# Interface edits in a minibinder against dihydroneopterin aldolase

Target, 7,8-dihydroneopterin aldolase from Marinomonas: MKDIVFIEELKVLAVIGVYEWEKSIQQELLLDLEMEHDNRVPAQTDDLSKTLDYEAISNFITTFCTERQFELIETLAERLSEEVIQIFSVSALTLTVRKPGAVSAARSVGVKLYRTA

Starting binder, 65 residues: SAREERLRQQSLRVLSLLHETSRKHPEDEEIHKAVYDAVILAEANRTEAHFAEAERILRELLARQ

This is the structural model for those sequences.
């Protein structure tokens, strides 16, 4: 198993859902990313250019979500994973997207996917 | 801040009620208009008072039928 760079519970706003009222507001989504990366190289040299730039990835994700509209969280997750892998040259990504508030009896509901370059 | 977290929790309660109301009355245009108006009111202002009013409206809608 390779090393992981992760982003946990990234809060983003998105227009998401099938109901008309959902198309008029931004809803909070909570995202977890686990990205495979060999952390030994940047750790050995203390070189930021050799690691995944989690701040840049977080900013991209935030912009991606705020600038686009989806009905299904599955579609958002699929499209986002494709872009993150391509733009940041991530070899493997596990992405979890949670939609709090959708089911009151649950802390959240969501999708989890695994994709490779 | 504590105030921002309180507002976030109110917003989540309102969102839960919106989802529940929409599921209970999937084809009722009058209820969906009332839901829409409550959502817009709450999200345009994002204050404790506006979230509380949205919650009150939604609980009344849920109590029907």
């Amino acid at each position: 198993m390779k090393d992981i760079v992760f982003i946990e519970e990234l809060k983003v706003l998105a227009v998401i859902g099938v109901y008309e009222w959902e198309k008029s507001i931004q809803q909070e989504l909570l995202l977890d990313l686990e990205m495979e990366h060999d952390n030994r190289v940047p750790a050995q040299t203390d070189d930021l250019s050799k690691t995944l730039d989690y701040e840049a990835i977080s900013n991209f994700i935030t912009t991606f979500c705020t600038e686009r509209q989806f009905e299904l969280i599955e579609t958002l997750a699929e499209r986002l994973s494709e872009e993150v892998i391509q733009i940041f040259s991530v070899s493997a990504l596990t992405l979890t997207v949670r939609k709090p508030g959708a089911v009151s009896a649950a802390r959240s509901v969501g999708v989890k996917l695994y994709r490779t370059a | 801040s504590a105030r921002e977290e309180r507002l976030r929790q109110q917003s989540l309660r309102v969102l839960s009620l919106l989802h529940e109301t929409s599921r209970k009355h999937p084809e009722d245009e009058e209820i969906h208009k009332a839901v829409y108006d409550a959502v817009i009111l709450a999200e345009a202002n994002r204050t404790e008072a506006h979230f509380a009013e949205a919650e009150r409206i939604l609980r009344e809608l849920l109590a029907r039928q």

The site centred on target W21, in a short helix flanked by Y19 and I25. Binder L15, L18, H19 and S22 from helix 1 and V35, Y36 and V39 from helix 2 surrounded this tryptophan. Helix 1 also lay against the target loop from P100 to S104, and its R8 paired with E28 on a target strand.

All structures and binding changes described here were computational predictions, not observations. Each variant was compared with its parent, the best design up to that point.

## E29→P, H32→E and I40→V

All three edits lay in helix 2. E29 had no stable target contact, while H32 grazed target Y19 and I40 grazed target S24. Benchmarked against the parent, the variant ranked higher for predicted binding, and its edits were carried forward.

E32 rested against target E20 and W21 and hydrogen-bonded to the W21 backbone. P29 made no lasting contact, V40 stayed marginal, and binder S16 lost contact with target S104. The new backbone bond may have helped, but no edit was tested alone.

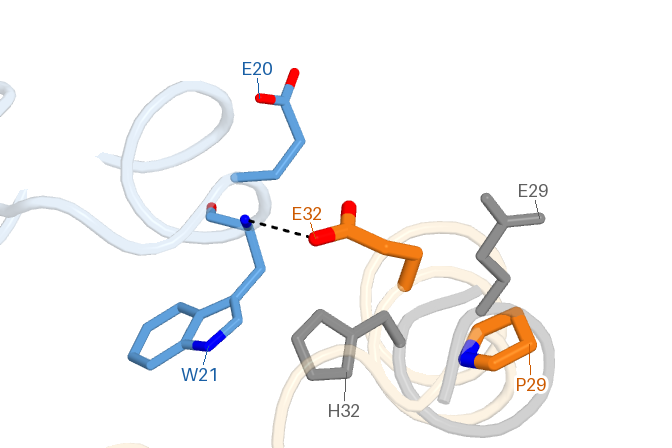
H32→E and E29→P with target E20 and W21, the parent overlaid on the new pose, showing old side chains in gray, new ones in orange and target residues in blue. These views use one predicted model apiece and draw its polar contacts as dashes; the text counts only contacts that most of the models share.

## S22→L, R23→T and V40→Y

Binder S22 touched target Y19 and hydrogen-bonded to W21, R23 bonded to the backbone of target A102, and V40 brushed target S24 and I25. Introducing the edits brought a large decline in predicted binding.

The variant could not be placed reliably on the target. Losing hydrogen bonds or adding bulk could each have contributed.

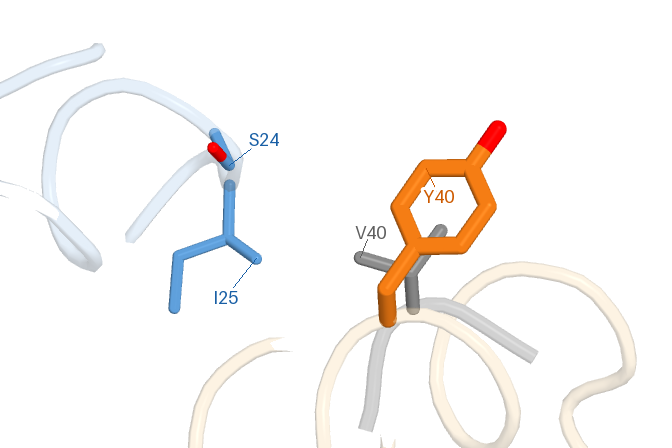
V40→Y with target S24 and I25, the variant overlaid on the parent's pose.

## H19→F

Binder H19, in helix 1, lay against target W21 and A102. With the parent as reference, the computed result for H19→F was far worse.

No dependable binding geometry emerged. Phenylalanine is aromatic but larger than histidine and lacks its ring nitrogens, which suggested that this position needed a compact, polar ring.

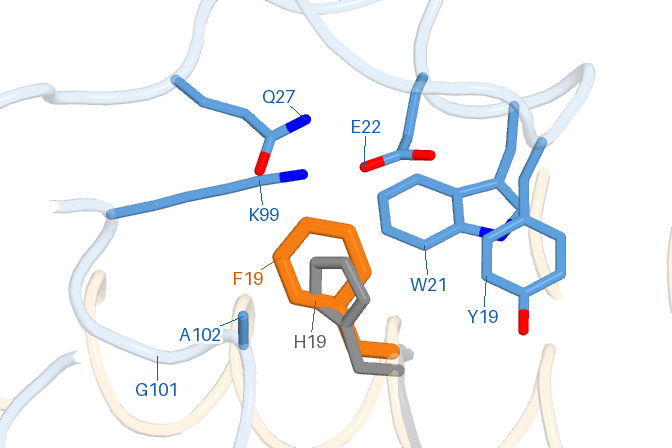
H19→F among target residues including Y19, W21, E22 and A102.

## R8→D

Binder R8, early in helix 1, packed against target E28 and formed a salt bridge with it. R8→D made predicted binding weaker.

D8 held no steady contact. Elsewhere, contacts shifted: binder E32 lost its bond to the target W21 backbone, while binder H19 gained one to target E22. A short, negative side chain was probably a poor partner for the glutamate on the strand.

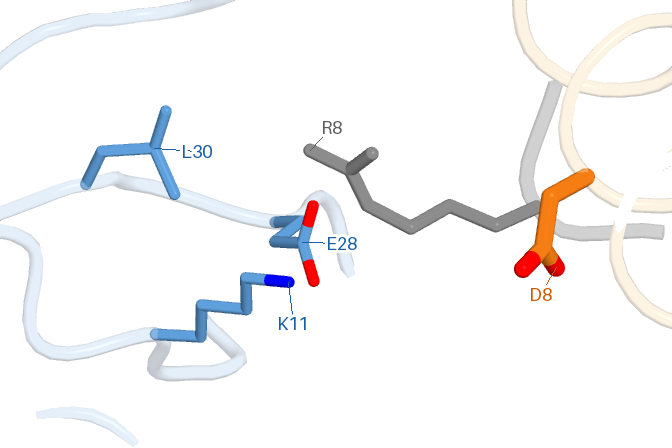
R8→D with target K11, E28 and L30.

## R8→K

Lysine replaced the same arginine opposite target E28. Against the parent, R8→K was predicted to leave a poorer binder.

K8 kept the salt bridge but lost the packing against E28. Positive charge alone therefore seemed insufficient, and arginine's longer reach and flat guanidinium group probably mattered too.

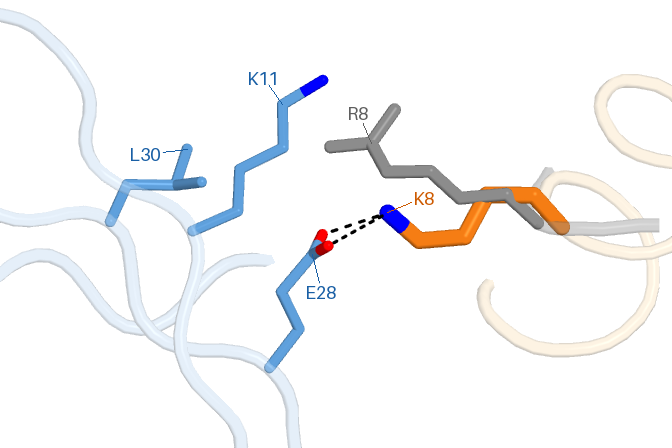
R8→K with target K11, E28 and L30.

## L15→Y, H19→I and S22→V

These helix 1 residues all contacted target W21. L15 also touched target Q27, H19 target A102, and S22 target Y19. Compared with the parent, the variant ranked far lower for predicted binding.

Its position on the target was uncertain. Three changes around one tryptophan may have spoiled the fit, and valine could not supply the serine's hydrogen bond, but the effects could not be separated.

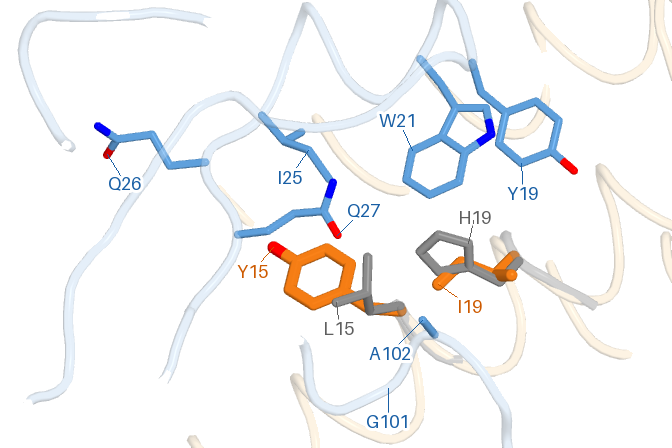
H19→I and L15→Y overlaid on the parent's pose, with target residues including Y19, W21, Q27 and A102.

## H19→R

Arginine replaced the binder histidine beside target W21 and A102. The edit produced a steep decline in modelled binding.

No reliable pose was obtained. Arginine can donate hydrogen bonds but is long and charged. Together with H19→F, this suggested that neither polarity nor aromaticity alone could stand in for histidine's size and shape.

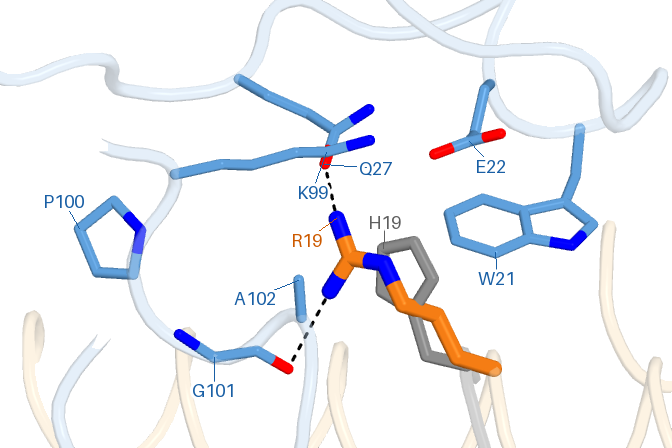
H19→R with target residues including W21, E22, Q27 and A102.

## E20→L, R23→A and E32→N

Binder E20 grazed target S104, and R23 bonded to the target A102 backbone. Binder E32 contacted target E20 and W21, including the latter's backbone. Relative to the parent, the computed result was about equivalent, and the edits were not kept.

Binder L20 and S16 packed against target S104, A23 lost the A102 bond, and N32 preserved the bond to the W21 backbone. Either the R23 bond contributed little or the other changes offset its loss.

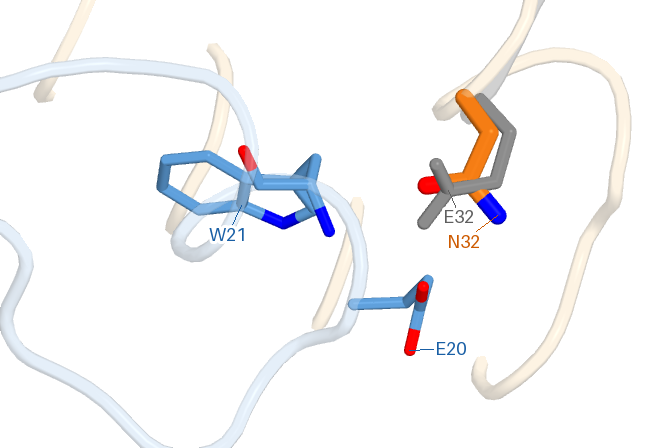
E32→N with target E20 and W21.

## S22→A

Binder S22 sat against target Y19 and hydrogen-bonded to target W21. S22→A weakened predicted binding.

A22 still touched Y19 but had no hydroxyl to bond with W21. Among other shifts, binder R23 lost its bond to target A102. The serine apparently offered a useful polar contact as well as small size.

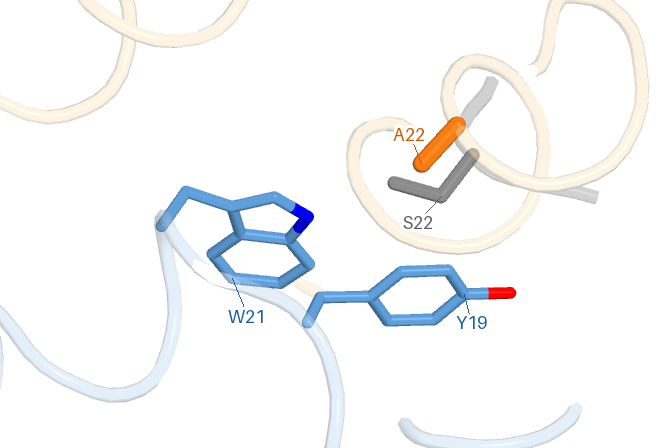
S22→A with target Y19 and W21.

## R8→Y, L12→M and V35→L

Binder R8 paired with target E28, L12 rested on target P100, and V35 touched target W21. Set against the parent, the variant ranked lower for predicted binding.

M12 and L35 kept the same partners, while Y8 packed against E28 with a hydrogen bond in place of the salt bridge. Binder I31 and E32 lost their packing on W21 as V39 gained it. Losing arginine was a plausible cause, given the single edits at position 8, although the other two edits may have contributed.

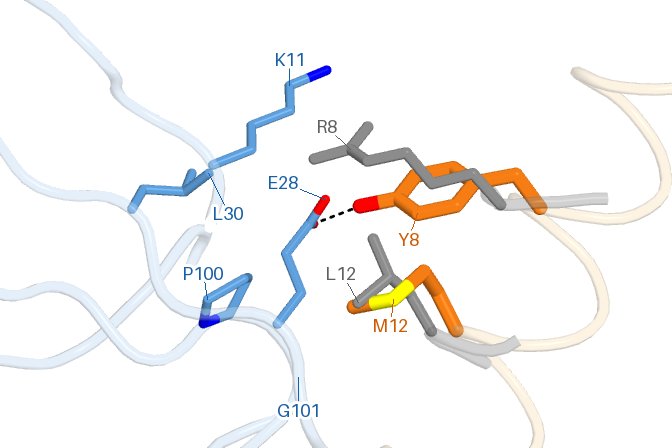
R8→Y and L12→M with target K11, E28, L30, P100 and G101.

## Y36→T

In the parent, Y36 in helix 2 hydrogen-bonded to target S24. Y36→T was predicted to yield a better binder and was carried forward.

T36 itself had no persistent target contact. However, binder H19 gained a hydrogen bond to target E22, V39 met target W21, and S16 met target S104, while E32 lost its bond to the W21 backbone. Removing the bulky ring may have let the binder settle differently. Similar shifts had appeared in lower-ranked variants, so the contacts did not fully explain the gain.

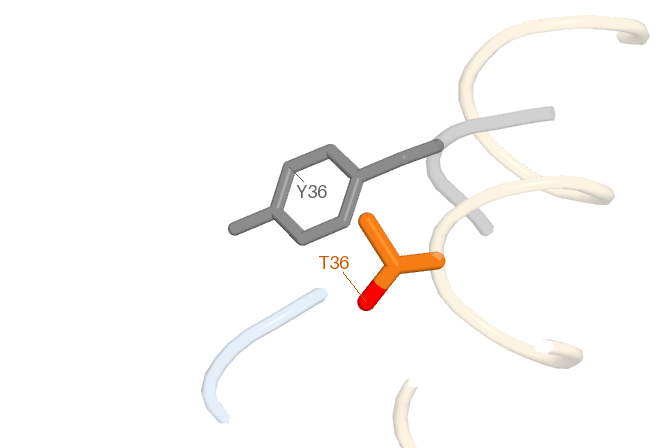
Y36→T, the parent overlaid on the new pose, with no target residue close enough to be drawn.

## R8→P

In the new parent, binder R8 still formed its salt bridge with target E28. The computed outcome for R8→P was far worse than for that parent.

P8 made no stable contact, and binder H19 lost both its packing against target Y19 and its bond to target E22. Proline lacks a backbone amide hydrogen, so it probably distorted helix 1 as well as removing the charge pair.

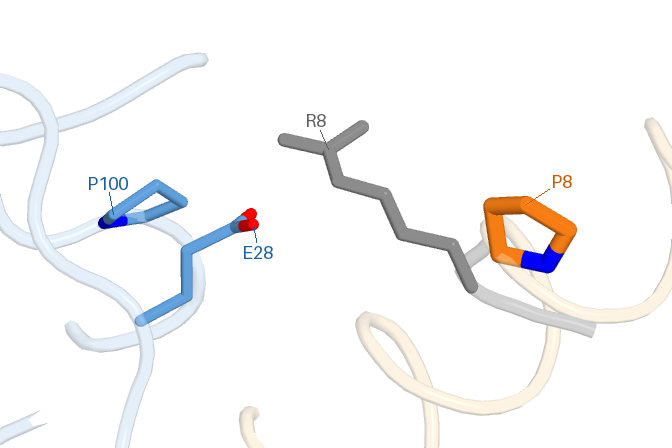
R8→P with target E28 and P100.

## L18→A

Binder L18, in helix 1, lay against target W21. L18→A made predicted binding much stronger, and the variant became the parent.

A18 still touched W21, and binder T36 now reached it too. Binder E32 packed against target E20 despite their like charges, and S16 lost one hydrogen bond to target G101 while keeping the bond between their backbones. Leucine had probably crowded the tryptophan, whereas alanine, which also favors helices, left room for it between the two helices.

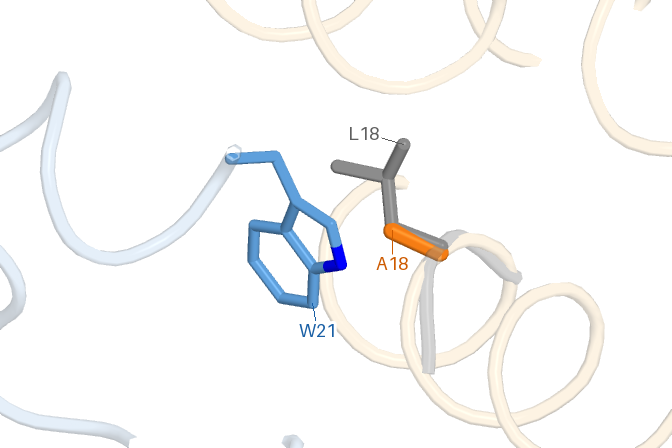
L18→A with target W21.

## S22→R

Arginine replaced the binder serine that contacted target Y19 and bonded to target W21. Against the parent, S22→R was predicted to give a much poorer binder.

The complex could not be modelled with confidence. Arginine was probably too large for the space beside the two aromatic rings. Taken with S22→A, this pointed to a need for both small size and a hydroxyl.

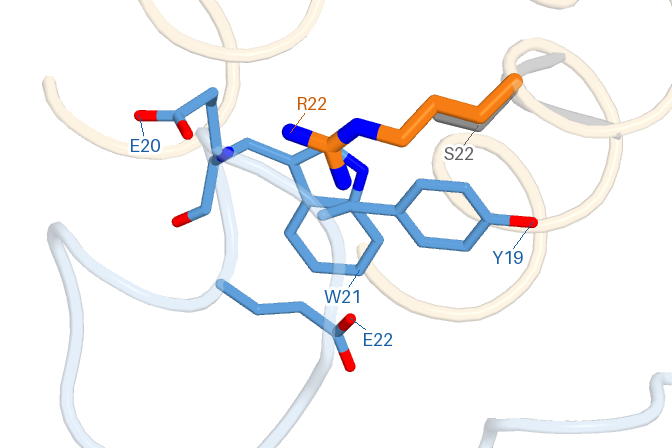
S22→R overlaid on the parent's pose, with target Y19, E20, W21 and E22.

## L12→I, E32→Q and V40→L

Binder L12 touched target P100, E32 lay against the like-charged target E20, and V40 skimmed target S24 and I25. Benchmarked against the parent, the variant ranked lower for predicted binding.

I12 kept the P100 contact, Q32 had no steady partner, and L40 packed against S24. Binder E20 also gained a hydrogen bond to target S104. These contacts did not explain the decline, which could not be assigned to any one edit.

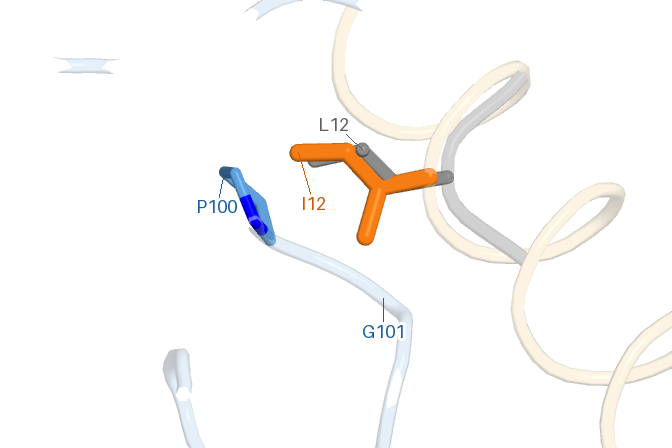
L12→I with target P100 and G101.

## L15→S

Binder L15, in helix 1, packed against target W21. Introducing L15→S gave essentially no shift in predicted binding, and the parent was retained.

S15 made only glancing contact with target W21, Q27 and G101. Leucine's packing here appeared dispensable, perhaps because other binder residues already enclosed the tryptophan.

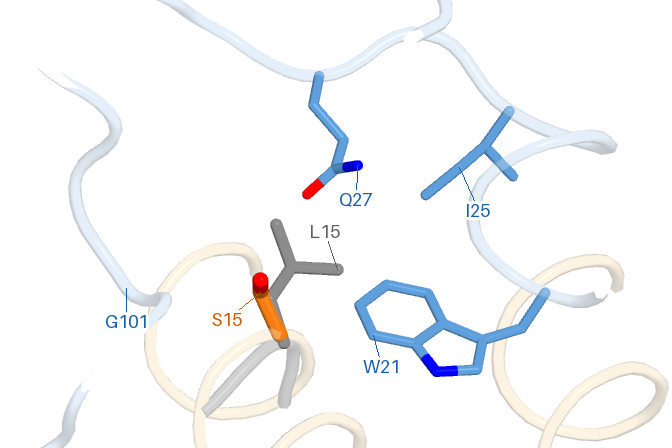
L15→S with target W21, I25, Q27 and G101.

## A18→F

Binder A18 sat directly against target W21. A18→F made predicted binding much weaker.

No trustworthy pose was found. The phenyl ring probably occupied space that the tryptophan needed, consistent with the size trend at this position: alanine ranked far above both leucine and phenylalanine.

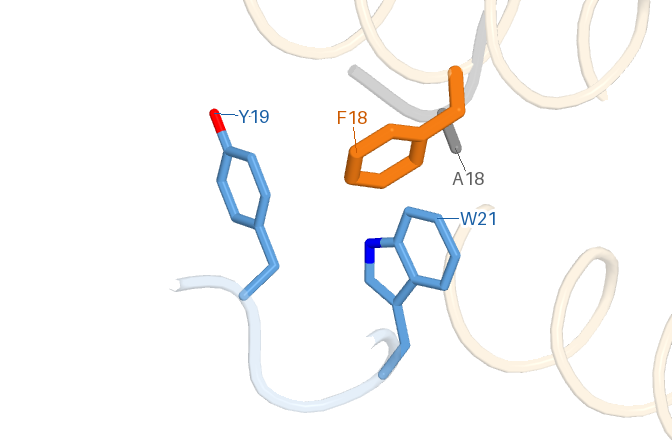
A18→F with target Y19 and W21.

## The design with E29→P, H32→E, I40→V, Y36→T and L18→A

The best design carried these five edits. It ranked far above the starting binder for predicted binding, and its interface was modelled with confidence.

Final sequence: SAREERLRQQSLRVLSLAHETSRKHPEDPEIEKAVTDAVVLAEANRTEAHFAEAERILRELLARQ

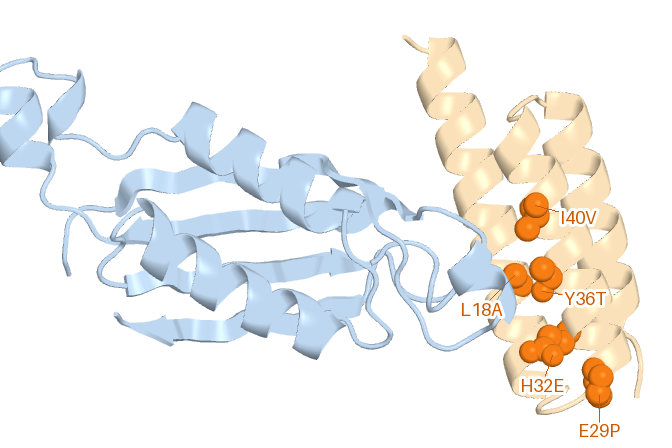
The whole final complex, with the target in pale blue, the binder in pale orange and side chains that differ from the start as orange spheres.

## What the target wanted from a binder

The predictions favored a pocket for target W21 lined by small or moderate side chains: binder A18, V35, T36 and V39. Reducing bulk at positions 18 and 36 improved predicted binding, most strongly at 18. Beside this pocket, they favored histidine at 19, touching target Y19, W21 and A102 and bonding to E22, and serine at 22, bonding to target W21.

Further along helix 1, arginine at 8 was the preferred partner for target E28, even over lysine. Binder L12, S16 and R23 contacted the target loop at P100, G101 and A102, although their individual contributions were not isolated. Position 15 tolerated serine.

The predictions argued against large side chains at 18 or 22, removal of the hydroxyl at 22, replacement of H19, and an acidic residue or especially proline at 8. Overall, they rewarded room for the tryptophan and well-placed polar groups more than added hydrophobic bulk.